Biochemist: The target is a group-specific protein from Bacillaceae: MAEVYNFKDYQKKKKGRSFQDERTTVAIYKSVVHYVHMYIEPQYEEPFEHLTTNICVPELYKYNKGKFLETFASLLAYWNIEPHPESDIPRGEEFNYFPTIGHLCFYIEKRVKGL

The starting antibody Fv, numbered sequentially along each chain, is: VH: QVQLVQSGAEVKKPGASVKVSCKASGYNFKSYGISWVRQAPGQGLEWMGVIDSGGFAKYAQKLQGRVTMTTDTSTSTAYMELRSLRSDDTAVYYCARSGYFGLSVWGQGTTVTVSS VL: DIQMTQSPSSLSASVGDRVTITCRASEDIYILLSWYQQKPGKAPKLLIYAARHLYTGVPSRFSGSGSGTDFTLTISSLQPEDFATYYCQQNYEGRTFGQGTKLEIK

Predicted structure:
């Protein structure tokens, strides 16, 4: 189960990691906010202030699975990740696997860092 | 580099079984499933099923009961066994790395010929 | 099973032409559609995933569009190496393929 974050908490939980590891963690969070913001309505002037890691994803997308899948596809393309649906994220269970932005961040982090 | 290498061609009689292997290299085998796809001479692609490294398998309805897919994570190898072979099972059998959005890397194919 | 219907079944075109191939799903598959290229005697190669994302190394003349039930693969300026058979595949439930579209040189 992924931990829930906001941006400041996300950075705090990475204390004690290498400089490069911390830069990667921040880059992951920035990419998640960017692509989430791209596919939701309404758009925010300050997405980093509104799209914190504890924000509820299903509510953010108004349960629009198609818009979430657009976000997810864009993130996987950006990070060159190819997960398997039958064992990793079962089809139709996407909102259950990603209840918050923090869960998206953690998912990407594990695969980028080989955890 | 990511690579899937399949076992060699097979000639079988009707009623026999065939087991094709697919050895993966160049990526984390546990992170992806392996789909099996076949293609009869002059025909299109037919998805047969998928297996993950944990042993979860899902088969095409047409082949349910005749096909078994397995993996051996210690050797990064997937297997597909098709039983009770018929002449219309003559095809090239492919394995492919199965991702969330598609089949990203394919093996070279294994020709299985079923004739009396 | 989700049925995938490609159009046309075959077409002839010249180098430099814009080519459009369509794929229709029997039910809503969102963006869960991929496109493959296959040359005779060779394994298929992934071109496009999630309806519109180019797979690594695929030339930018290939593009995909669509969502829901109607999808399009476009080759903006046909090259000699693009003569092949093209398949769509849904990835929503099962992973069924369309019947293929053979693209031949005119």
């Amino acid at each position: 189960m992924a931990e829930v974050y906001n941006f400041k908490d996300y950075q705090k939980k990475k204390k004690g990691r290498s400089f490069q590891d911390e830069r990667t963690t921040v880059a992951i969070y920035k990419s998640v906010v960017h692509y989430v913001h791209m596919y939701i309505e309404p758009q925010y002037e300050e997405p980093f202030e509104h799209l914190t890691t504890n924000i509820c994803v299903p509510e953010l997308y108004k349960y629009n699975k198609g818009k979430f899948l657009e976000t997810f596809a864009s993130l996987l393309a950006y990070w060159n990740i190819e997960p398997h649906p039958e064992s990793d994220i079962p089809r139709g269970e996407e909102f259950n696997y990603f209840p918050t932005i923090g869960h998206l961040c953690f998912y990407i982090e594990k695969r980028v860092k080989g955890l | 580099q990511v690579q899937l290498v399949q076992s060699g061609a097979e000639v079988k009689k009707p009623g026999a079984s065939v087991k094709v292997s697919c050895k993966a290299s160049g990526y984390n085998f546990k992170s992806y499933g392996i789909s099996w796809v076949r293609q009869a001479p002059g025909q299109g692609l037919e998805w047969m099923g998928v297996i993950d490294s944990g042993g979860f398998a899902k088969y095409a309805q047409k082949l349910q009961g005749r096909v078994t897919m397995t993996t051996d994570t210690s050797t990064s190898t997937a297997y597909m066994e098709l039983r009770s072979l018929r002449s219309d099972d003559t095809a090239v059998y492919y394995c492919a790395r199965s991702g969330y959005f598609g089949l990203s890397v394919w093996g070279q194919g294994t020709t299985v010929t079923v004739s009396s | 099973d989700i049925q995938m219907t490609q159009s046309p079944s075959s077409l002839s075109a010249s180098v430099g032409d814009r080519v459009t191939i369509t794929c229709r799903a029997s039910e809503d598959i969102y963006i869960l559609l991929s496109w493959y290229q296959q040359k005779p005697g060779k394994a298929p190669k992934l071109l496009i995933y999630a309806a519109r994302h180019l797979y690594t190394g695929v030339p930018s003349r290939f593009s995909g569009s669509g969502s829901g039930t109607d999808f399009t693969l476009t080759i903006s300026s046909l090259q000699p190496e693009d003569f092949a058979t093209y398949y769509c595949q849904q990835n929503y439930e099962g992973r069924t393929f369309g019947q293929g579209t053979k693209l031949e040189i005119k």

Structural biologist: Every structure and effect discussed here is predicted, and none comes from measurement.

Biochemist: My colleague thinks VH S104A binds the target more poorly than the starting design. Is that true?

Structural biologist: No, predicted binding is comparable, so the start remains the running best. This CDR-H3 serine hydrogen-bonds to target E82, whereas alanine has no hydroxyl and only grazes it. That bond appears dispensable.

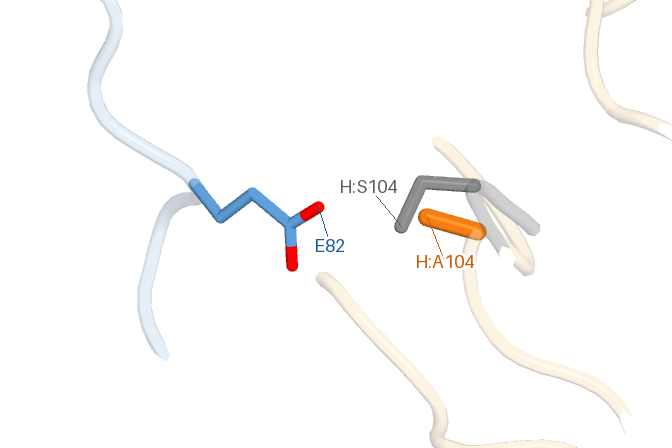
VH S104A beside target E82, with the old side chain gray, the new one orange and the target blue. Only one of the repeated predictions is pictured each time, with dashes for its possible hydrogen bonds; some don't hold up in repeat predictions, and the text doesn't count them.

Biochemist: Judge VL Y92E: does binding drop?

Structural biologist: No, it is predicted to climb, and the change is kept. In CDR-L3, tyrosine rests against target R91, while glutamate forms a salt bridge with target K65. The charge pairing probably outweighs the lost packing, which also includes VH Y100 against target F72 and VL L32 against target R91.

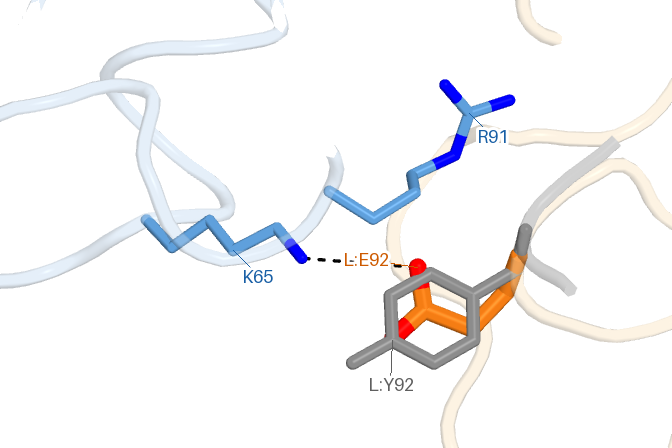
VL Y92E with target K65 and R91.

Biochemist: If VH G99S were built, would it beat the running best?

Structural biologist: Probably not; they are predicted to be even, so glycine stays. This CDR-H3 glycine skims target P83, H84 and P85, while serine sits against target E82. VH Y100 gains contact with target P83, but VL Y55 loses its packing against target E82, so the effects may cancel.

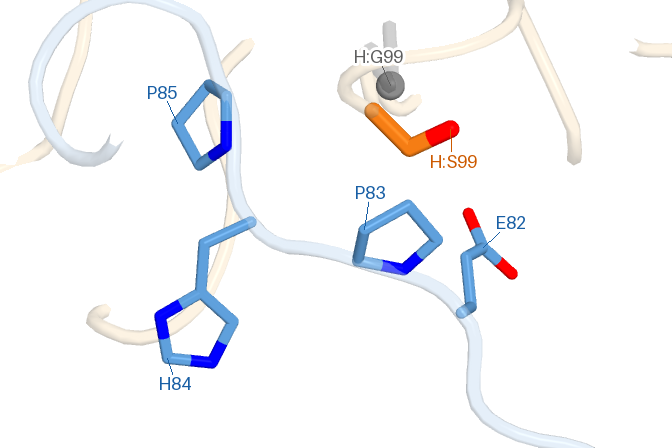
VH G99S with target E82, P83, H84 and P85.

Biochemist: Following VH S31D, how does the binder compare with the running best?

Structural biologist: It is expected to bind comparably, and the change is dropped. Either residue at this CDR-H1 position only brushes target P85, and the added charge finds no partner.

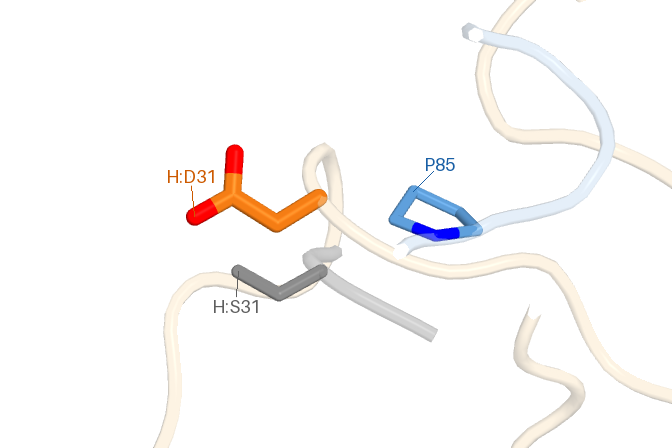
VH S31D near target P85.

Biochemist: Would VL A50W bind better or worse than the running best?

Structural biologist: Far worse, by prediction, so alanine stays. This CDR-L2 alanine lightly touches target A73. The tryptophan variant cannot be placed reliably on the target, so its contacts are unknown. My inference is that the large ring has too little room beside the target helix.

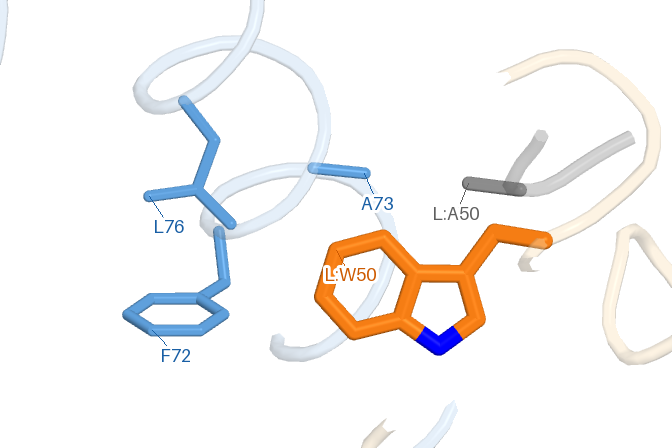
VL A50W with target F72, A73 and L76.

Biochemist: Is it true, as my colleague suspects, that VH Y32L weakens binding?

Structural biologist: No, computed binding is about the same, and tyrosine is retained. Its ring in CDR-H1 lies against target E82 and P85, while leucine meets target H84 instead. One contact seems to substitute for the others, suggesting that an aromatic ring is optional here.

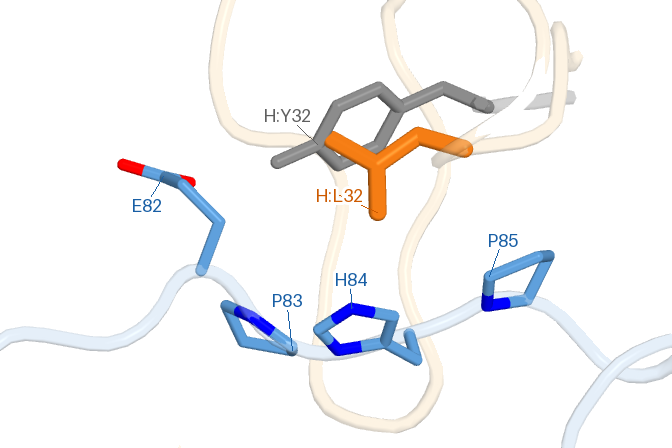
VH Y32L with target E82, P83, H84 and P85.

Biochemist: Judge VH G99S together with VH G102M: does binding fall?

Structural biologist: No, predicted binding rises, and this CDR-H3 pair joins the running best. Where glycine made only glancing contact, VH S99 hydrogen-bonds to target E82 and nestles against it and target P83. VH M102 also reaches target E82, replacing a glycine with no steady contact. VH F56 and Y100 gain packing against target S87 and P83 respectively, while VL Y55 lets go of target E82.

Serine alone makes no clear difference, so adding methionine tips the balance, perhaps by helping serine settle into its hydrogen bond. This trial cannot tell us what methionine would do alone.

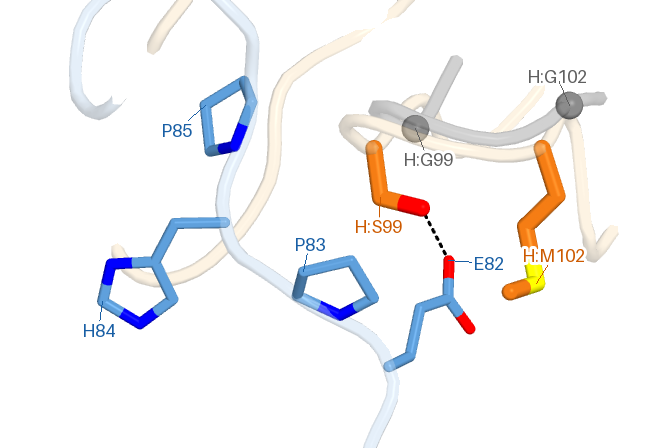
VH G99S and G102M with target E82, P83, H84 and P85.

Biochemist: Assuming VL A50M were made, would it outdo the running best?

Structural biologist: Probably not; it falls short in the prediction and is set aside. Methionine presses against target A73, which alanine only grazes. Elsewhere, VH V50 and Y100 gain contacts, but VH S99 loses its hydrogen bond to target E82 and its contact with target P83, and VH F56 leaves target S87. Taken with the tryptophan result, this suggests that bulk here disturbs how the whole binder sits.

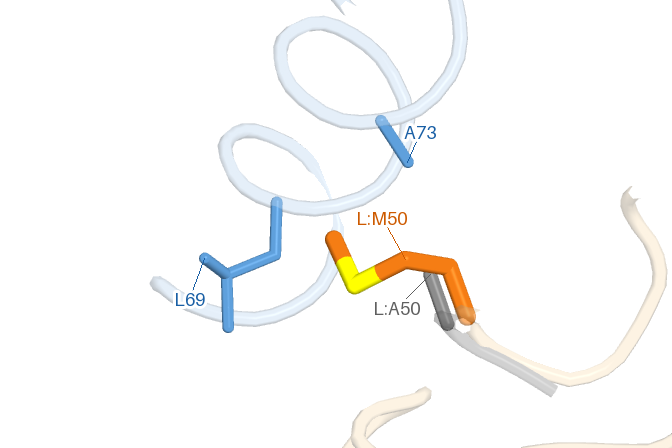
VL A50M with target L69 and A73.

Biochemist: After VH D52N and VH S99G together, how does binding compare?

Structural biologist: It is modelled as worse than the running best, so neither is kept. In CDR-H2, aspartate hydrogen-bonds to target S87, whereas neutral asparagine merely rests against it. Glycine gives up serine's hydrogen bond to target E82 and its close packing, although VL Y55 regains a bond to that glutamate. Either loss could matter, and the trial does not separate them.

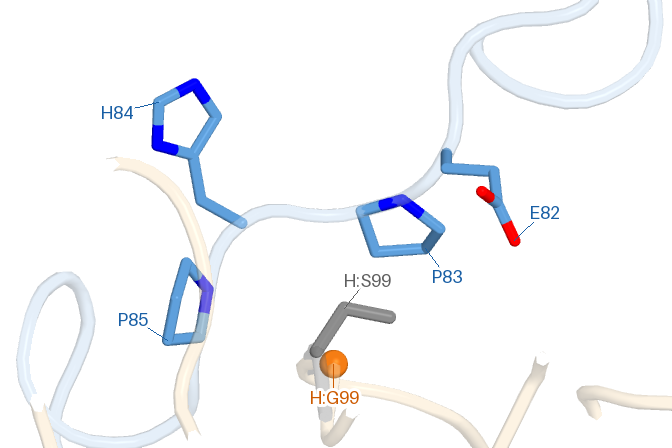
VH S99G with target E82, P83, H84 and P85.

Biochemist: Would VH Y100V with VL Y30F bind better or worse?

Structural biologist: The prediction is far worse, and both tyrosines stay. VH Y100 in CDR-H3 lies among target L69, P83, I89, R91 and E94. It hydrogen-bonds to target E94 and makes backbone hydrogen bonds with target H84 and R91. Valine reaches only target P83 and E86, and the bond from VH S99 to target E82 disappears too.

In CDR-L1, phenylalanine keeps target K65 and L69 but loses G66. I suspect that short, nonpolar valine does most of the damage, though neither change is isolated.

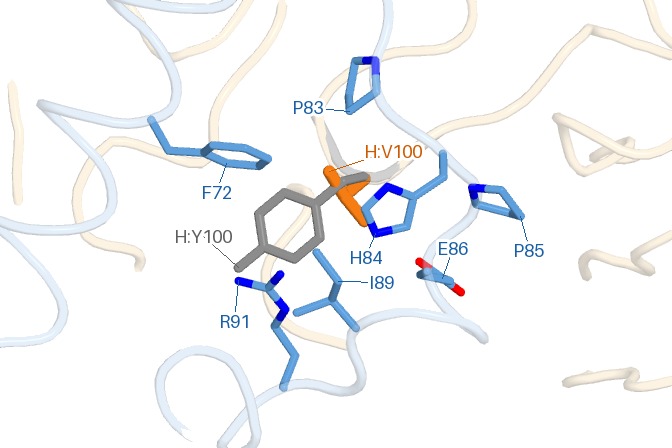
VH Y100V with target F72, P83, H84, P85, E86, I89 and R91.

Biochemist: My colleague expects VH K30T to bind more poorly than the running best. Do you agree?

Structural biologist: No, predicted binding is similar, so lysine remains. Neither residue at this CDR-H1 position makes lasting contact with the target, which probably explains why removing the charge matters little.

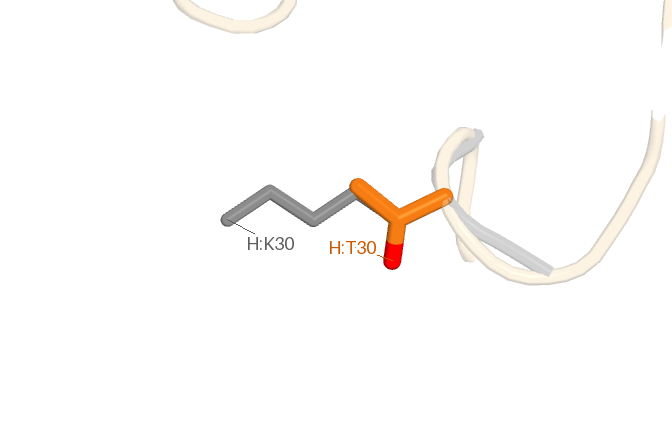
VH K30T, with no target residue close enough to be drawn.

Biochemist: What is your verdict on VL R95Y: does binding drop?

Structural biologist: No, it is computed to hold steady, and arginine stays. This CDR-L3 arginine forms a salt bridge with target E86 but lies near the positive target R91. Tyrosine hydrogen-bonds to target E86 instead, with some added packing from VH D52 and Y100. Giving up both an attraction and a repulsion may leave little net effect.

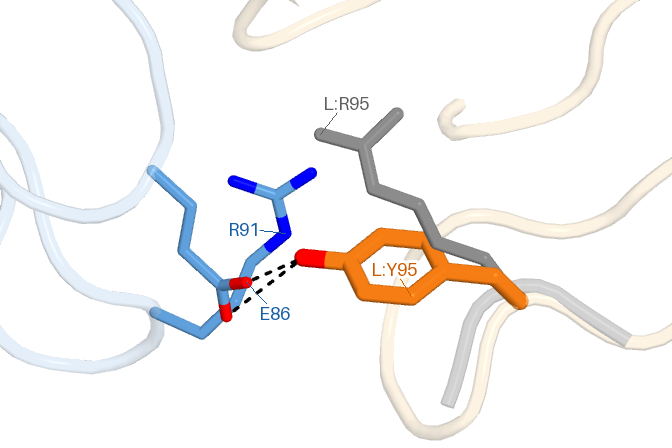
VL R95Y with target E86 and R91.

Biochemist: If VL N91Q were built, would it beat the running best?

Structural biologist: Probably not; the prediction puts them level, so asparagine is kept. Both amide residues in CDR-L3 make a backbone hydrogen bond to target R91, which plausibly depends little on side-chain length. VH Y100 loses its backbone bond with target H84, at no evident cost.

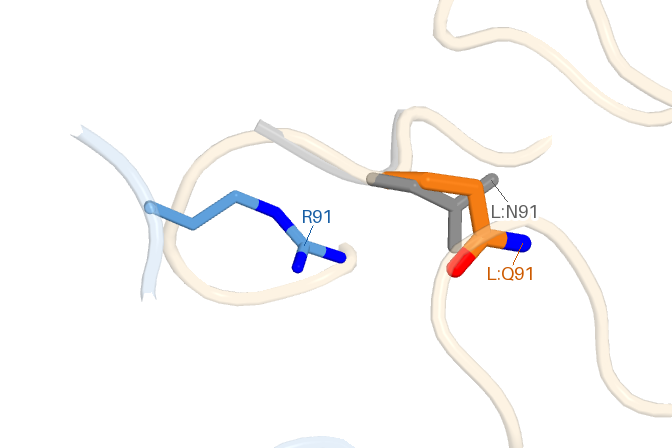
VL N91Q with target R91.

Biochemist: Following VH S99F and VL H53M, how does the binder compare?

Structural biologist: It is predicted to bind far worse, and both changes are discarded. In the running best, VH S99 hydrogen-bonds to target E82, and VL H53 in CDR-L2 lies along target A73, S74 and A77. The variant has no trustworthy bound arrangement, so new contacts cannot explain the result. Phenylalanine may crowd the target loop, methionine may fit the helix poorly, or both.

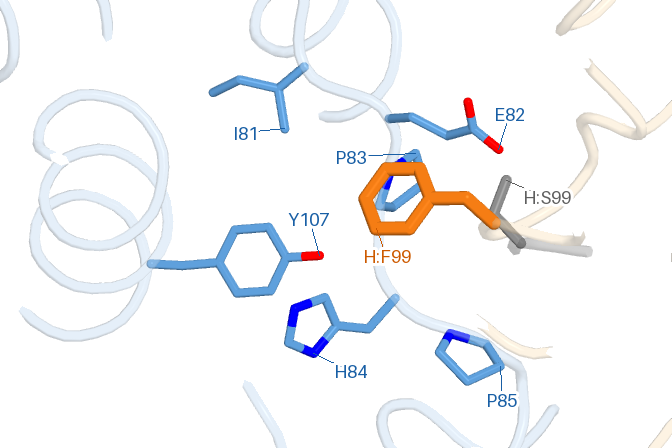
VH S99F laid onto the earlier design's pose, with target I81, E82, P83, H84, P85 and Y107.

Biochemist: Would VH Y32V bind better or worse than the running best?

Structural biologist: Better, according to the prediction, and it becomes the running best. Valine in CDR-H1 sits against target E82, as tyrosine does. VH Y100 gains packing with target F72 and H84 while losing I89, and VH D52 comes near the like-charged target D88. These mixed shifts do not clearly explain the gain. Compact valine may let nearby loops settle differently, but leucine is neutral in an earlier design, so removing the ring may not be enough.

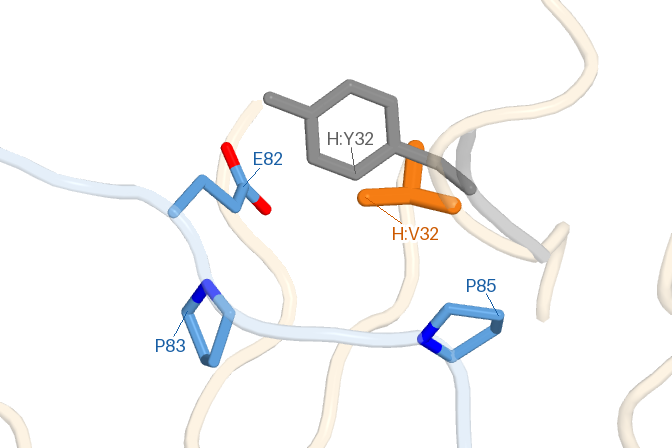
VH Y32V with target E82, P83 and P85.

Biochemist: Which design is best overall?

Structural biologist: The one carrying VH Y32V, G99S and G102M with VL Y92E. It is predicted to bind far better than the start, with a confidently modelled interface: VH: QVQLVQSGAEVKKPGASVKVSCKASGYNFKSVGISWVRQAPGQGLEWMGVIDSGGFAKYAQKLQGRVTMTTDTSTSTAYMELRSLRSDDTAVYYCARSSYFMLSVWGQGTTVTVSS VL: DIQMTQSPSSLSASVGDRVTITCRASEDIYILLSWYQQKPGKAPKLLIYAARHLYTGVPSRFSGSGSGTDFTLTISSLQPEDFATYYCQQNEEGRTFGQGTKLEIK

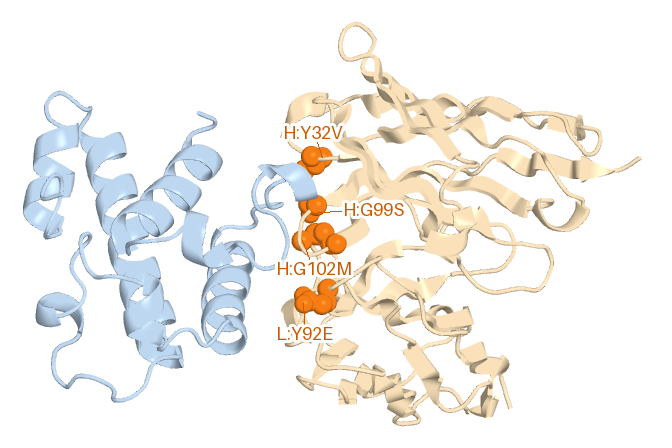
The final complex, with the target pale blue, the binder pale orange and the side chains that differ from the start as orange spheres.

Biochemist: What does this target want from a binder?

Structural biologist: The predictions favor an interface built around CDR-H3, with tyrosine at VH 100 supplying both packing and hydrogen bonds, and VH F101 covering target F72, A73 and L76. Around target E82, they favor a small hydrogen-bonding serine at VH 99 paired with methionine at VH 102, plus compact valine at VH 32, alongside the salt bridge from VH R97. They also favor glutamate at VL 92 facing target K65, and a small residue at VL 50. The changes tried at VH 30, 31 and 104 and at VL 91 and 95 make little predicted difference.

The clearest thing to avoid is bulk at VL 50. On the less certain evidence of paired changes, the predictions also argue against shrinking VH Y100, replacing VH S99 with glycine or a large ring, and giving up VH D52 or VL H53.